# Exploring a minibinder for a Bacteroidales NUDIX domain protein

The target is a NUDIX domain protein from Bacteroidales.

Target sequence: MIIPDFHLLTEELKKCISGKLPAAAAHDVMSPAHRKDMLRHNPHKLNARLSGVLLLLSPGADNEPLITFIKRMEYEGVHSGQIAFPGGKFEPGDVDLAFTAIREAEEEIGIKSTAVELLGPLSELFVPPSNFIIQPFLARTSYINGFFPSPTEVASIFSVPVTHFFSPGVKGDYEINYRNGSYLQVPGYKFQEHLIWGATAMILNELLELIRHTGLYHVTNN

Starting binder: MKYEGLTFEEAYEQFLEEMEQQYIYYKLEGEALEILDEEGFDKFMKSYFEEMYPKFLKEFEEQ

In silico complex, binder last:
Amino acid sequence: MIIPDFHLLTEELKKCISGKLPAAAAHDVMSPAHRKDMLRHNPHKLNARLSGVLLLLSPGADNEPLITFIKRMEYEGVHSGQIAFPGGKFEPGDVDLAFTAIREAEEEIGIKSTAVELLGPLSELFVPPSNFIIQPFLARTSYINGFFPSPTEVASIFSVPVTHFFSPGVKGDYEINYRNGSYLQVPGYKFQEHLIWGATAMILNELLELIRHTGLYHVTNN
Amino acid sequence: MKYEGLTFEEAYEQFLEEMEQQYIYYKLEGEALEILDEEGFDKFMKSYFEEMYPKFLKEFEEQ
Repeated sequence: MIIPDFHLLTEELKKCISGKLPAAAAHDVMSPAHRKDMLRHNPHKLNARLSGVLLLLSPGADNEPLITFIKRMEYEGVHSGQIAFPGGKFEPGDVDLAFTAIREAEEEIGIKSTAVELLGPLSELFVPPSNFIIQPFLARTSYINGFFPSPTEVASIFSVPVTHFFSPGVKGDYEINYRNGSYLQVPGYKFQEHLIWGATAMILNELLELIRHTGLYHVTNN
Repeated sequence: MKYEGLTFEEAYEQFLEEMEQQYIYYKLEGEALEILDEEGFDKFMKSYFEEMYPKFLKEFEEQ
């Protein structure tokens, strides 16, 4: 397998992201079957609240591309600790959703806003029961030397080689234990002890499809 | 007839049990993204139930 160089991949993504995005078709691949029915019932869409998330690419060993996730803090009454991209709600004073995504990333993982280069927006995702629109942004950083979790909001930060998501057996259907003896079946991506699912997996799959569109990812006999 | 003989409350409670996996999915997703509004979420689910079973639309007869 040839692993794309971080600089080459991010330059090609910068070109591709300004064109036609994979959008809802990519989201649907990682969507639960019942989401379509929820989307048809949409009494609140006109007043949807806004959130921004940051898909942050960084160079790993030998300049392999990495993407960073957070694990949320667990709290009472819910099996939280879910995996998400850095990000959060739009607040008064934010000039736009890109600012929101970067501000929340700085708070959650300690990256300085001056170290973040936006490459462009991905497709928005509506979350029907929560009545939120999530606007993802693709970004890169070249000179961050580690991330620092917010001690009150983030249990851990982890970065995944982008090539991991193209490996056999990673994308699949998984079970989530949400209560003793009760399971939820979801499409997702597995990495070590972590499961990426839900809106995060839908957004991630759009990025993975965009990466396929670069033509840089392919399997070799190395 | 689905829910025949039940009050609105009894039928809605049974509906939520049948929808448990969807309910939990979106609750957990909303928490992970820090976008869960529990009051709005519950209103959405009740409105969804009422759309599917219109005979229970009595809550909107205030005016």

All structures and outcomes here are computer predictions, with no lab measurement behind them.

## Ile35 to Val, Phe44 to Leu, Met45 to Val

The binder's Ile35 touches target Val127, Ser130 and Phe132. Its Phe44 meets target Met38, His41, Pro128 and Pro129, and its Met45 also reaches Met38. What happens when all three shrink?

Prediction: The mutant underperforms badly in silico and cannot be placed reliably. Smaller side chains may leave this largely nonpolar patch underfilled.

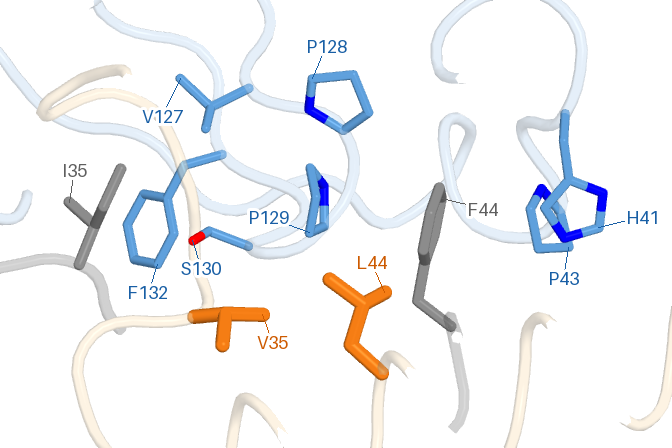
Phe44 to Leu and Ile35 to Val, overlaid on the template's pose near target His41, Pro129 and Phe132, with old side chains gray, new ones orange and target residues blue. Throughout, dashed lines are the polar contacts of just the one model drawn; some don't hold up in repeat predictions, and the text doesn't count them.

## Tyr48 to Phe

In the second helix, binder Tyr48 lies against target Met38 and His41. What does removing its hydroxyl do?

Prediction: This mutant outperforms the starting design in silico and becomes the template. Phe48 keeps both neighbors and adds target Asp37, though binder Glu20 loses its salt bridge to target Arg179. The ring seems sufficient here, but the contacts don't clearly explain the gain.

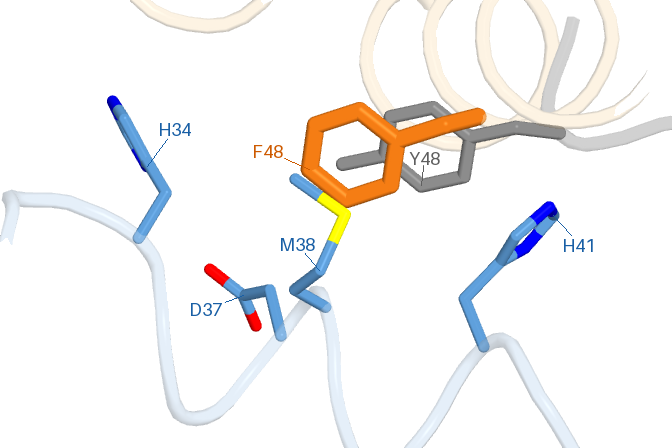
Tyr48 to Phe beside target Asp37, Met38 and His41.

## Tyr26 to Ile, Phe41 to Tyr, Lys55 to Asn

Binder Tyr26 contacts target Met38, Val127 and Pro129. Binder Phe41 shares that proline, while Lys55 pairs with target Asp37 near the like-charged Arg40. How does changing all three play out?

Prediction: It underperforms heavily in silico, with no dependable pose. Losing a ring or a salt bridge could be responsible, as could the added hydroxyl.

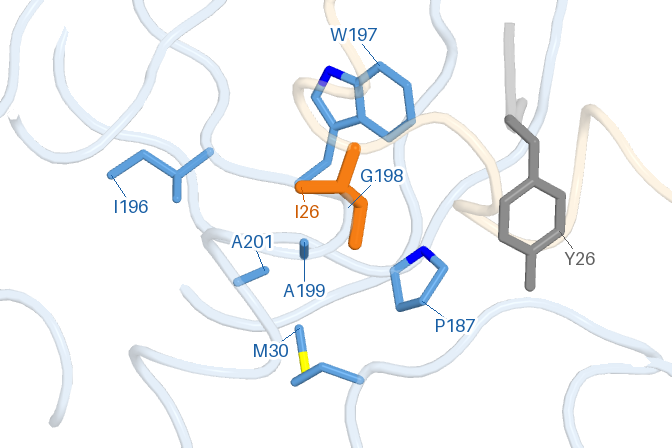
Tyr26 to Ile, overlaid on the template's pose, with target Met30, Trp197 and Ala199.

## Gln21 to Asn, Leu33 to Ala, Phe44 to Tyr

Binder Gln21 rests on target Leu184, and Leu33 grazes target Ile134 and Ala199. Binder Phe44 sits between target Met38, His41 and prolines 128 and 129. What comes of two shorter side chains and an extra hydroxyl?

Prediction: The mutant underperforms by a wide margin in silico, and its placement is uncertain. Reduced packing or a buried hydroxyl might be the cost.

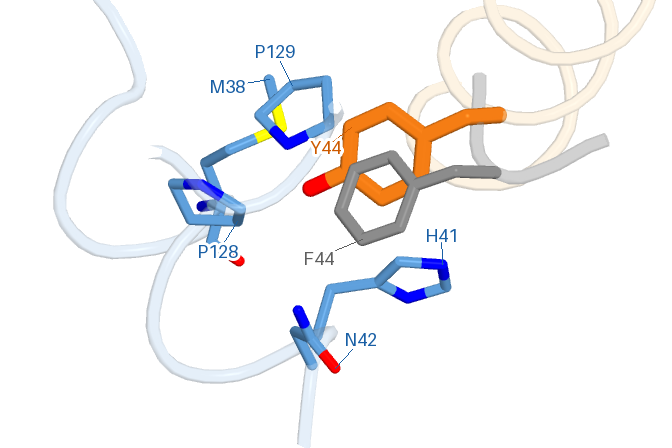
Phe44 to Tyr, overlaid on the template's pose among target Met38, His41 and Pro129.

## Ala32 to Gln, Glu34 to Gly, Glu51 to Tyr

Binder Ala32 touches target Gln82 and hydrogen-bonds through its backbone to target Arg72. Loop residue Glu34 forms a salt bridge with that arginine but lies near target Glu108, and binder Glu51 hydrogen-bonds to target His41. How does the trade go?

Prediction: The trio outperforms the template in silico and is carried forward. Gln32 adds hydrogen bonds to target Thr200 and Trp197's backbone, Gly34 gives up both salt bridge and charge repulsion, and Tyr51 leans on His41. Binder Glu20 and Glu29 gain salt bridges to target Arg179 and Arg35, respectively. Any of these changes could contribute.

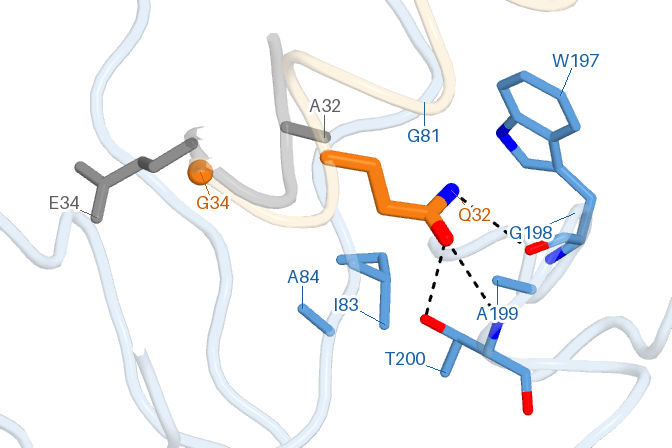
Ala32 to Gln and Glu34 to Gly, with target Trp197, Ala199 and Thr200.

## Gly30 to Asp

Gly30, in the binder's first helix, has no lasting target contact. What does an acidic side chain do there?

Prediction: The mutant roughly matches the template in silico and is not kept. Asp30 hydrogen-bonds to target Ser130, perhaps merely replacing a bond to water.

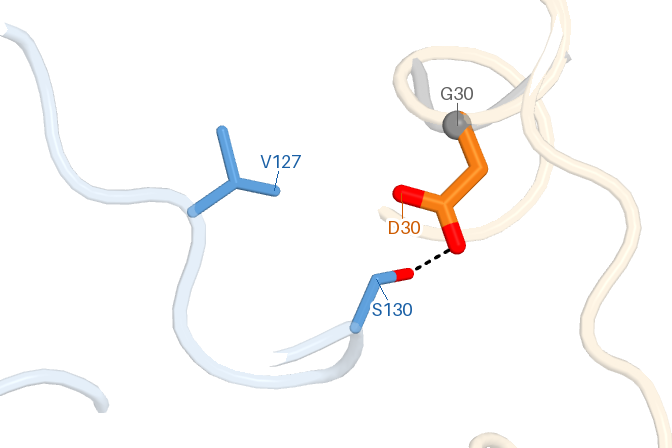
Gly30 to Asp near target Val127 and Ser130.

## Gln32 to Phe, Ile35 to Asp, Phe48 to Tyr

Binder Gln32 bonds to target Trp197 and Thr200, Ile35 covers target Val127 and Phe132, and Phe48 meets target Asp37, Met38 and His41. What if polar and nonpolar roles are shuffled?

Prediction: The result is about even in silico, so the template stands. Phe32 nestles against target Arg72, Gln82 and Ala84, Asp35 forms a salt bridge with target Lys89, and Tyr48 hydrogen-bonds to target His34. New contacts plausibly offset lost ones.

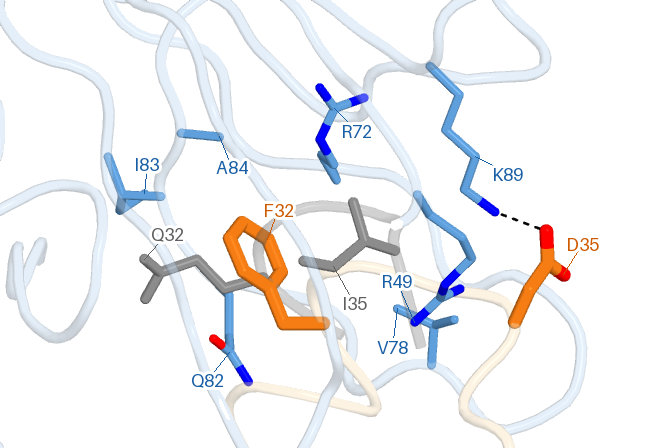
Gln32 to Phe and Ile35 to Asp, with target Arg72, Gln82 and Lys89.

## Phe41 to Val, Met52 to Phe

In the second helix, binder Phe41 rests on target Pro129 and Met52 on target Asp37. What follows from removing one ring and adding another?

Prediction: The pair underperforms sharply in silico. Val41 only brushes Pro129, and binder Met45 loses that proline too, while Phe52 still meets Asp37. Poorer coverage of the proline is a plausible cause.

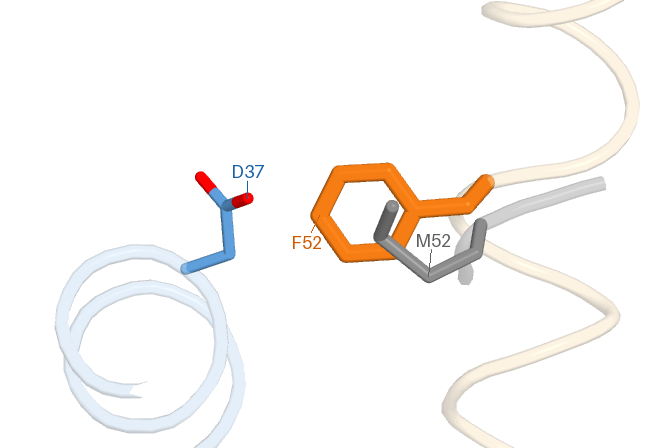
Met52 to Phe beside target Asp37.

## Tyr26 to Val, Leu33 to Ile

Binder Tyr26 hydrogen-bonds to target His34 and touches Met38 and Pro129, while binder Leu33 meets target Ile134 and Ala199. How do beta-branched replacements fare?

Prediction: They underperform severely in silico, yielding no trustworthy pose. Valine lacks tyrosine's reach, and branching near the backbone may unsettle the first helix.

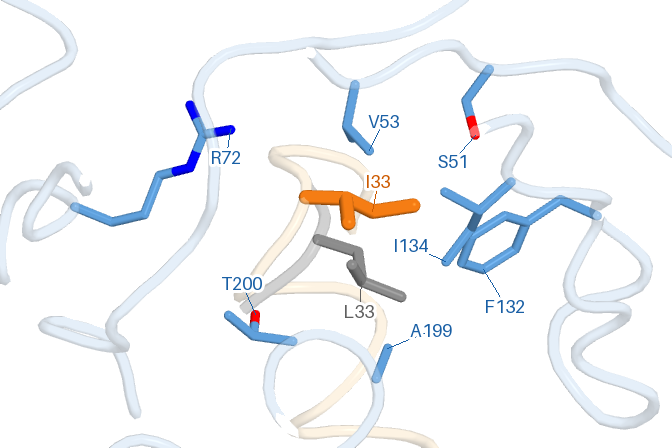
Leu33 to Ile, with target Phe132, Ile134 and Ala199.

## Tyr25 to Phe, Phe41 to Lys, Phe44 to Met

Binder Tyr25 contacts target Pro32, His34, Leu184, Val186 and Trp197. Binder Phe41 and Phe44 flank target Pro129, with Phe44 extending to Met38, His41 and Pro128. What happens when all three aromatics change?

Prediction: This mutant greatly underperforms in silico. Phe25 keeps most of its neighbors, but Lys41 makes no steady contact and Met44 retains only Pro129. That points toward the missing phenylalanines, without isolating either.

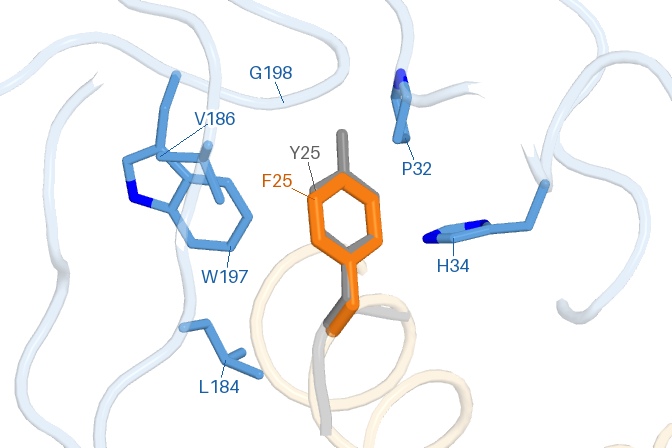
Tyr25 to Phe among target Pro32, His34, Val186 and Trp197.

## Glu31 to Ile, Phe48 to Tyr

Binder Glu31 skims target Arg72 and Val78, and Phe48 lies along target Asp37, Met38 and His41. What about dropping the charge and restoring the hydroxyl?

Prediction: Together they outperform the template in silico and replace it. Ile31 settles against target Tyr75, which also gains a hydrogen bond from binder Glu38. Tyr48 keeps the same neighbors. A nonpolar partner for Tyr75's ring may help, though Ile31 is never tried alone.

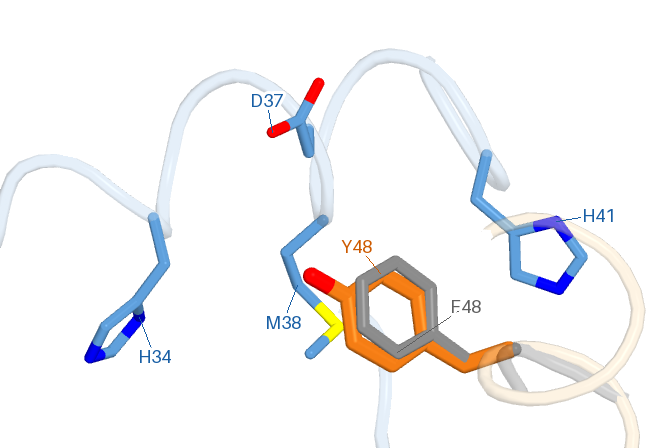
Phe48 to Tyr beside target His34, Asp37, Met38 and His41.

## Glu20 to Gln, Leu28 to Val, Gln32 to Tyr

Binder Glu20 pairs with target Arg179, Leu28 touches target Val78 and Trp197, and Gln32 bonds to target Trp197, Ala199 and Thr200. How does this first-helix combination do?

Prediction: In silico, it underperforms by a long way. Gln20 loses the salt bridge, Val28 keeps its neighbors, and Tyr32 shifts toward target Val78 and Gly81. Binder Tyr26 and Glu29 also lose their bonds to target Arg35. Since an earlier mutant tolerates Phe32, the missing glutamine may not be the whole explanation.

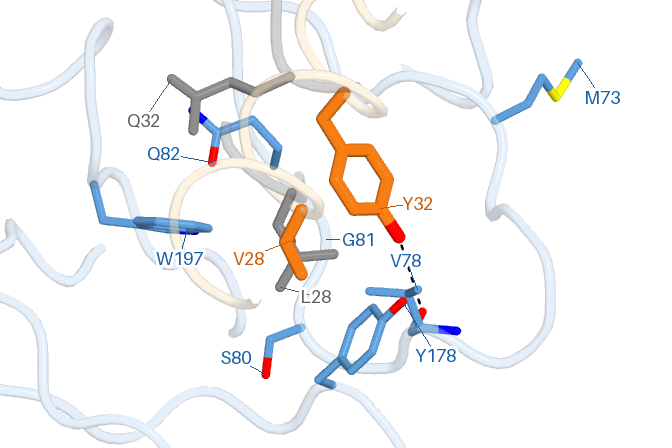
Gln32 to Tyr and Leu28 to Val, with target Val78, Gln82 and Trp197.

## Tyr26 to Gln, Tyr48 to Asn

Binder Tyr26 spans target His34, Arg35, Met38 and Pro129, while Tyr48 covers target Asp37, Met38 and His41. What do amides do in their place?

Prediction: The mutant underperforms dramatically in silico. Gln26 touches only Pro129 and Asn48 only Met38, suggesting that polar groups cannot replace the rings' broad surfaces.

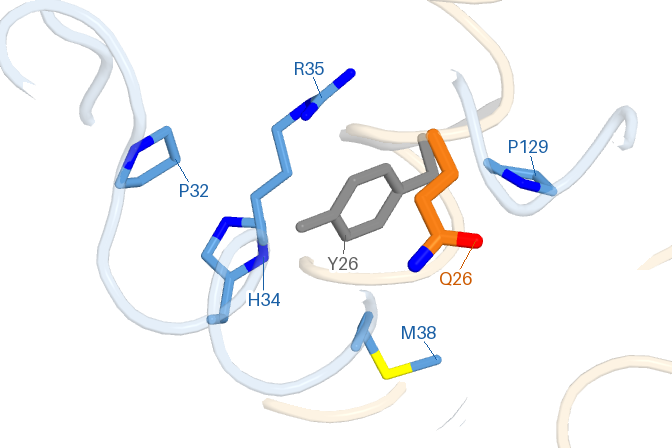
Tyr26 to Gln near target His34, Arg35, Met38 and Pro129.

## Leu28 to Tyr, Glu29 to Met, Ile31 to Phe

Binder Leu28 meets target Val78 and Trp197, and Ile31 meets target Tyr75. Binder Glu29 bonds to target Arg35 and Ala199's backbone. What does more nonpolar bulk bring?

Prediction: It underperforms in silico, though less steeply than the previous mutant. Tyr28 hydrogen-bonds to target His79 and Phe31 stays on Tyr75, but Met29 cannot make the glutamate's polar bonds. The extra packing may not repay their loss.

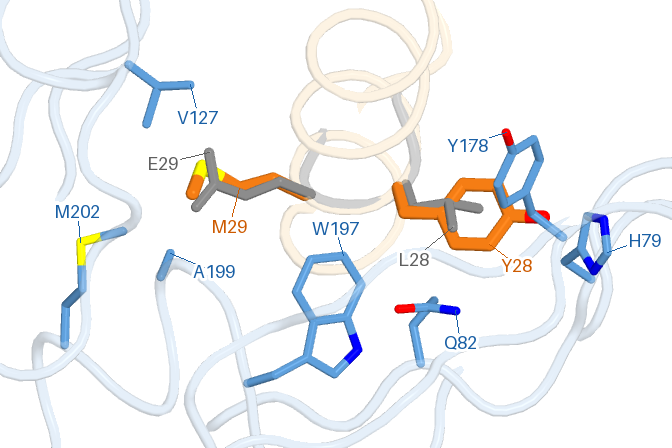
Glu29 to Met and Leu28 to Tyr, with target His79, Trp197 and Ala199.

## Tyr25 to Leu

Binder Tyr25 sits among target Pro32, His34, Val186 and Trp197. How does an aliphatic side chain compare?

Prediction: This lone substitution underperforms strongly in silico. Leu25 keeps the nonpolar neighbors but misses target His34, and binder Tyr26 loses that histidine too. The tyrosine probably helps seat the helix against it.

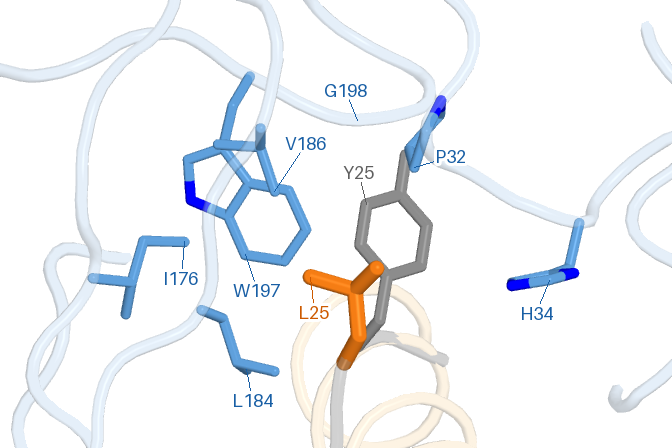
Tyr25 to Leu among target Pro32, His34, Val186 and Trp197.

## What this target wants

The best design carries Glu31 to Ile, Ala32 to Gln, Glu34 to Gly and Glu51 to Tyr. It far outperforms the starting binder in silico, with a confidently predicted interface.

Final binder: MKYEGLTFEEAYEQFLEEMEQQYIYYKLEGIQLGILDEEGFDKFMKSYFEYMYPKFLKEFEEQ

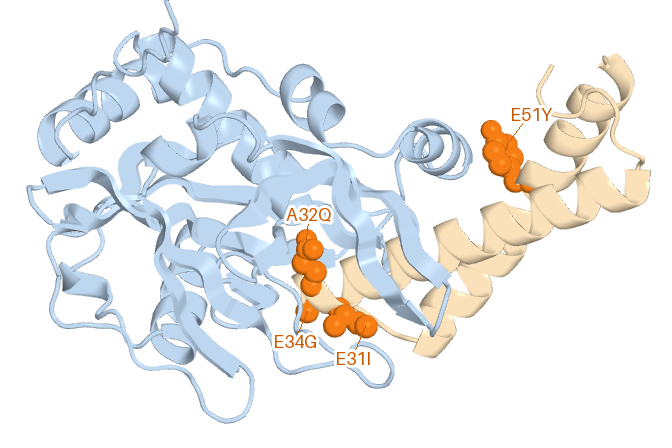
The final complex, with the target pale blue, the binder pale orange and side chains that differ from the start as orange spheres.

The predictions favor an aromatic core: binder Tyr25 against target His34 and Trp197, Tyr26 reaching target His34 and Met38, and Phe41 and Phe44 on target Pro129. Binder position 48 takes Phe or Tyr beside target Met38 and His41, with Tyr51 nearby.

Around that core, they favor nonpolar Leu28, Ile31 and Leu33 on the binder, facing target Trp197, Tyr75 and Ile134, respectively. Binder Glu29 and Gln32 supply polar bonds to target Arg35 and the stretch from Trp197 to Thr200. The binder's loop looks more forgiving, accepting Gly34 and, in one combination, Asp35.

Above all, the predictions argue against trading the core rings for smaller or nonaromatic side chains. That evidence is most direct for Tyr25, since substitutions at positions 26, 41 and 44 always come with others.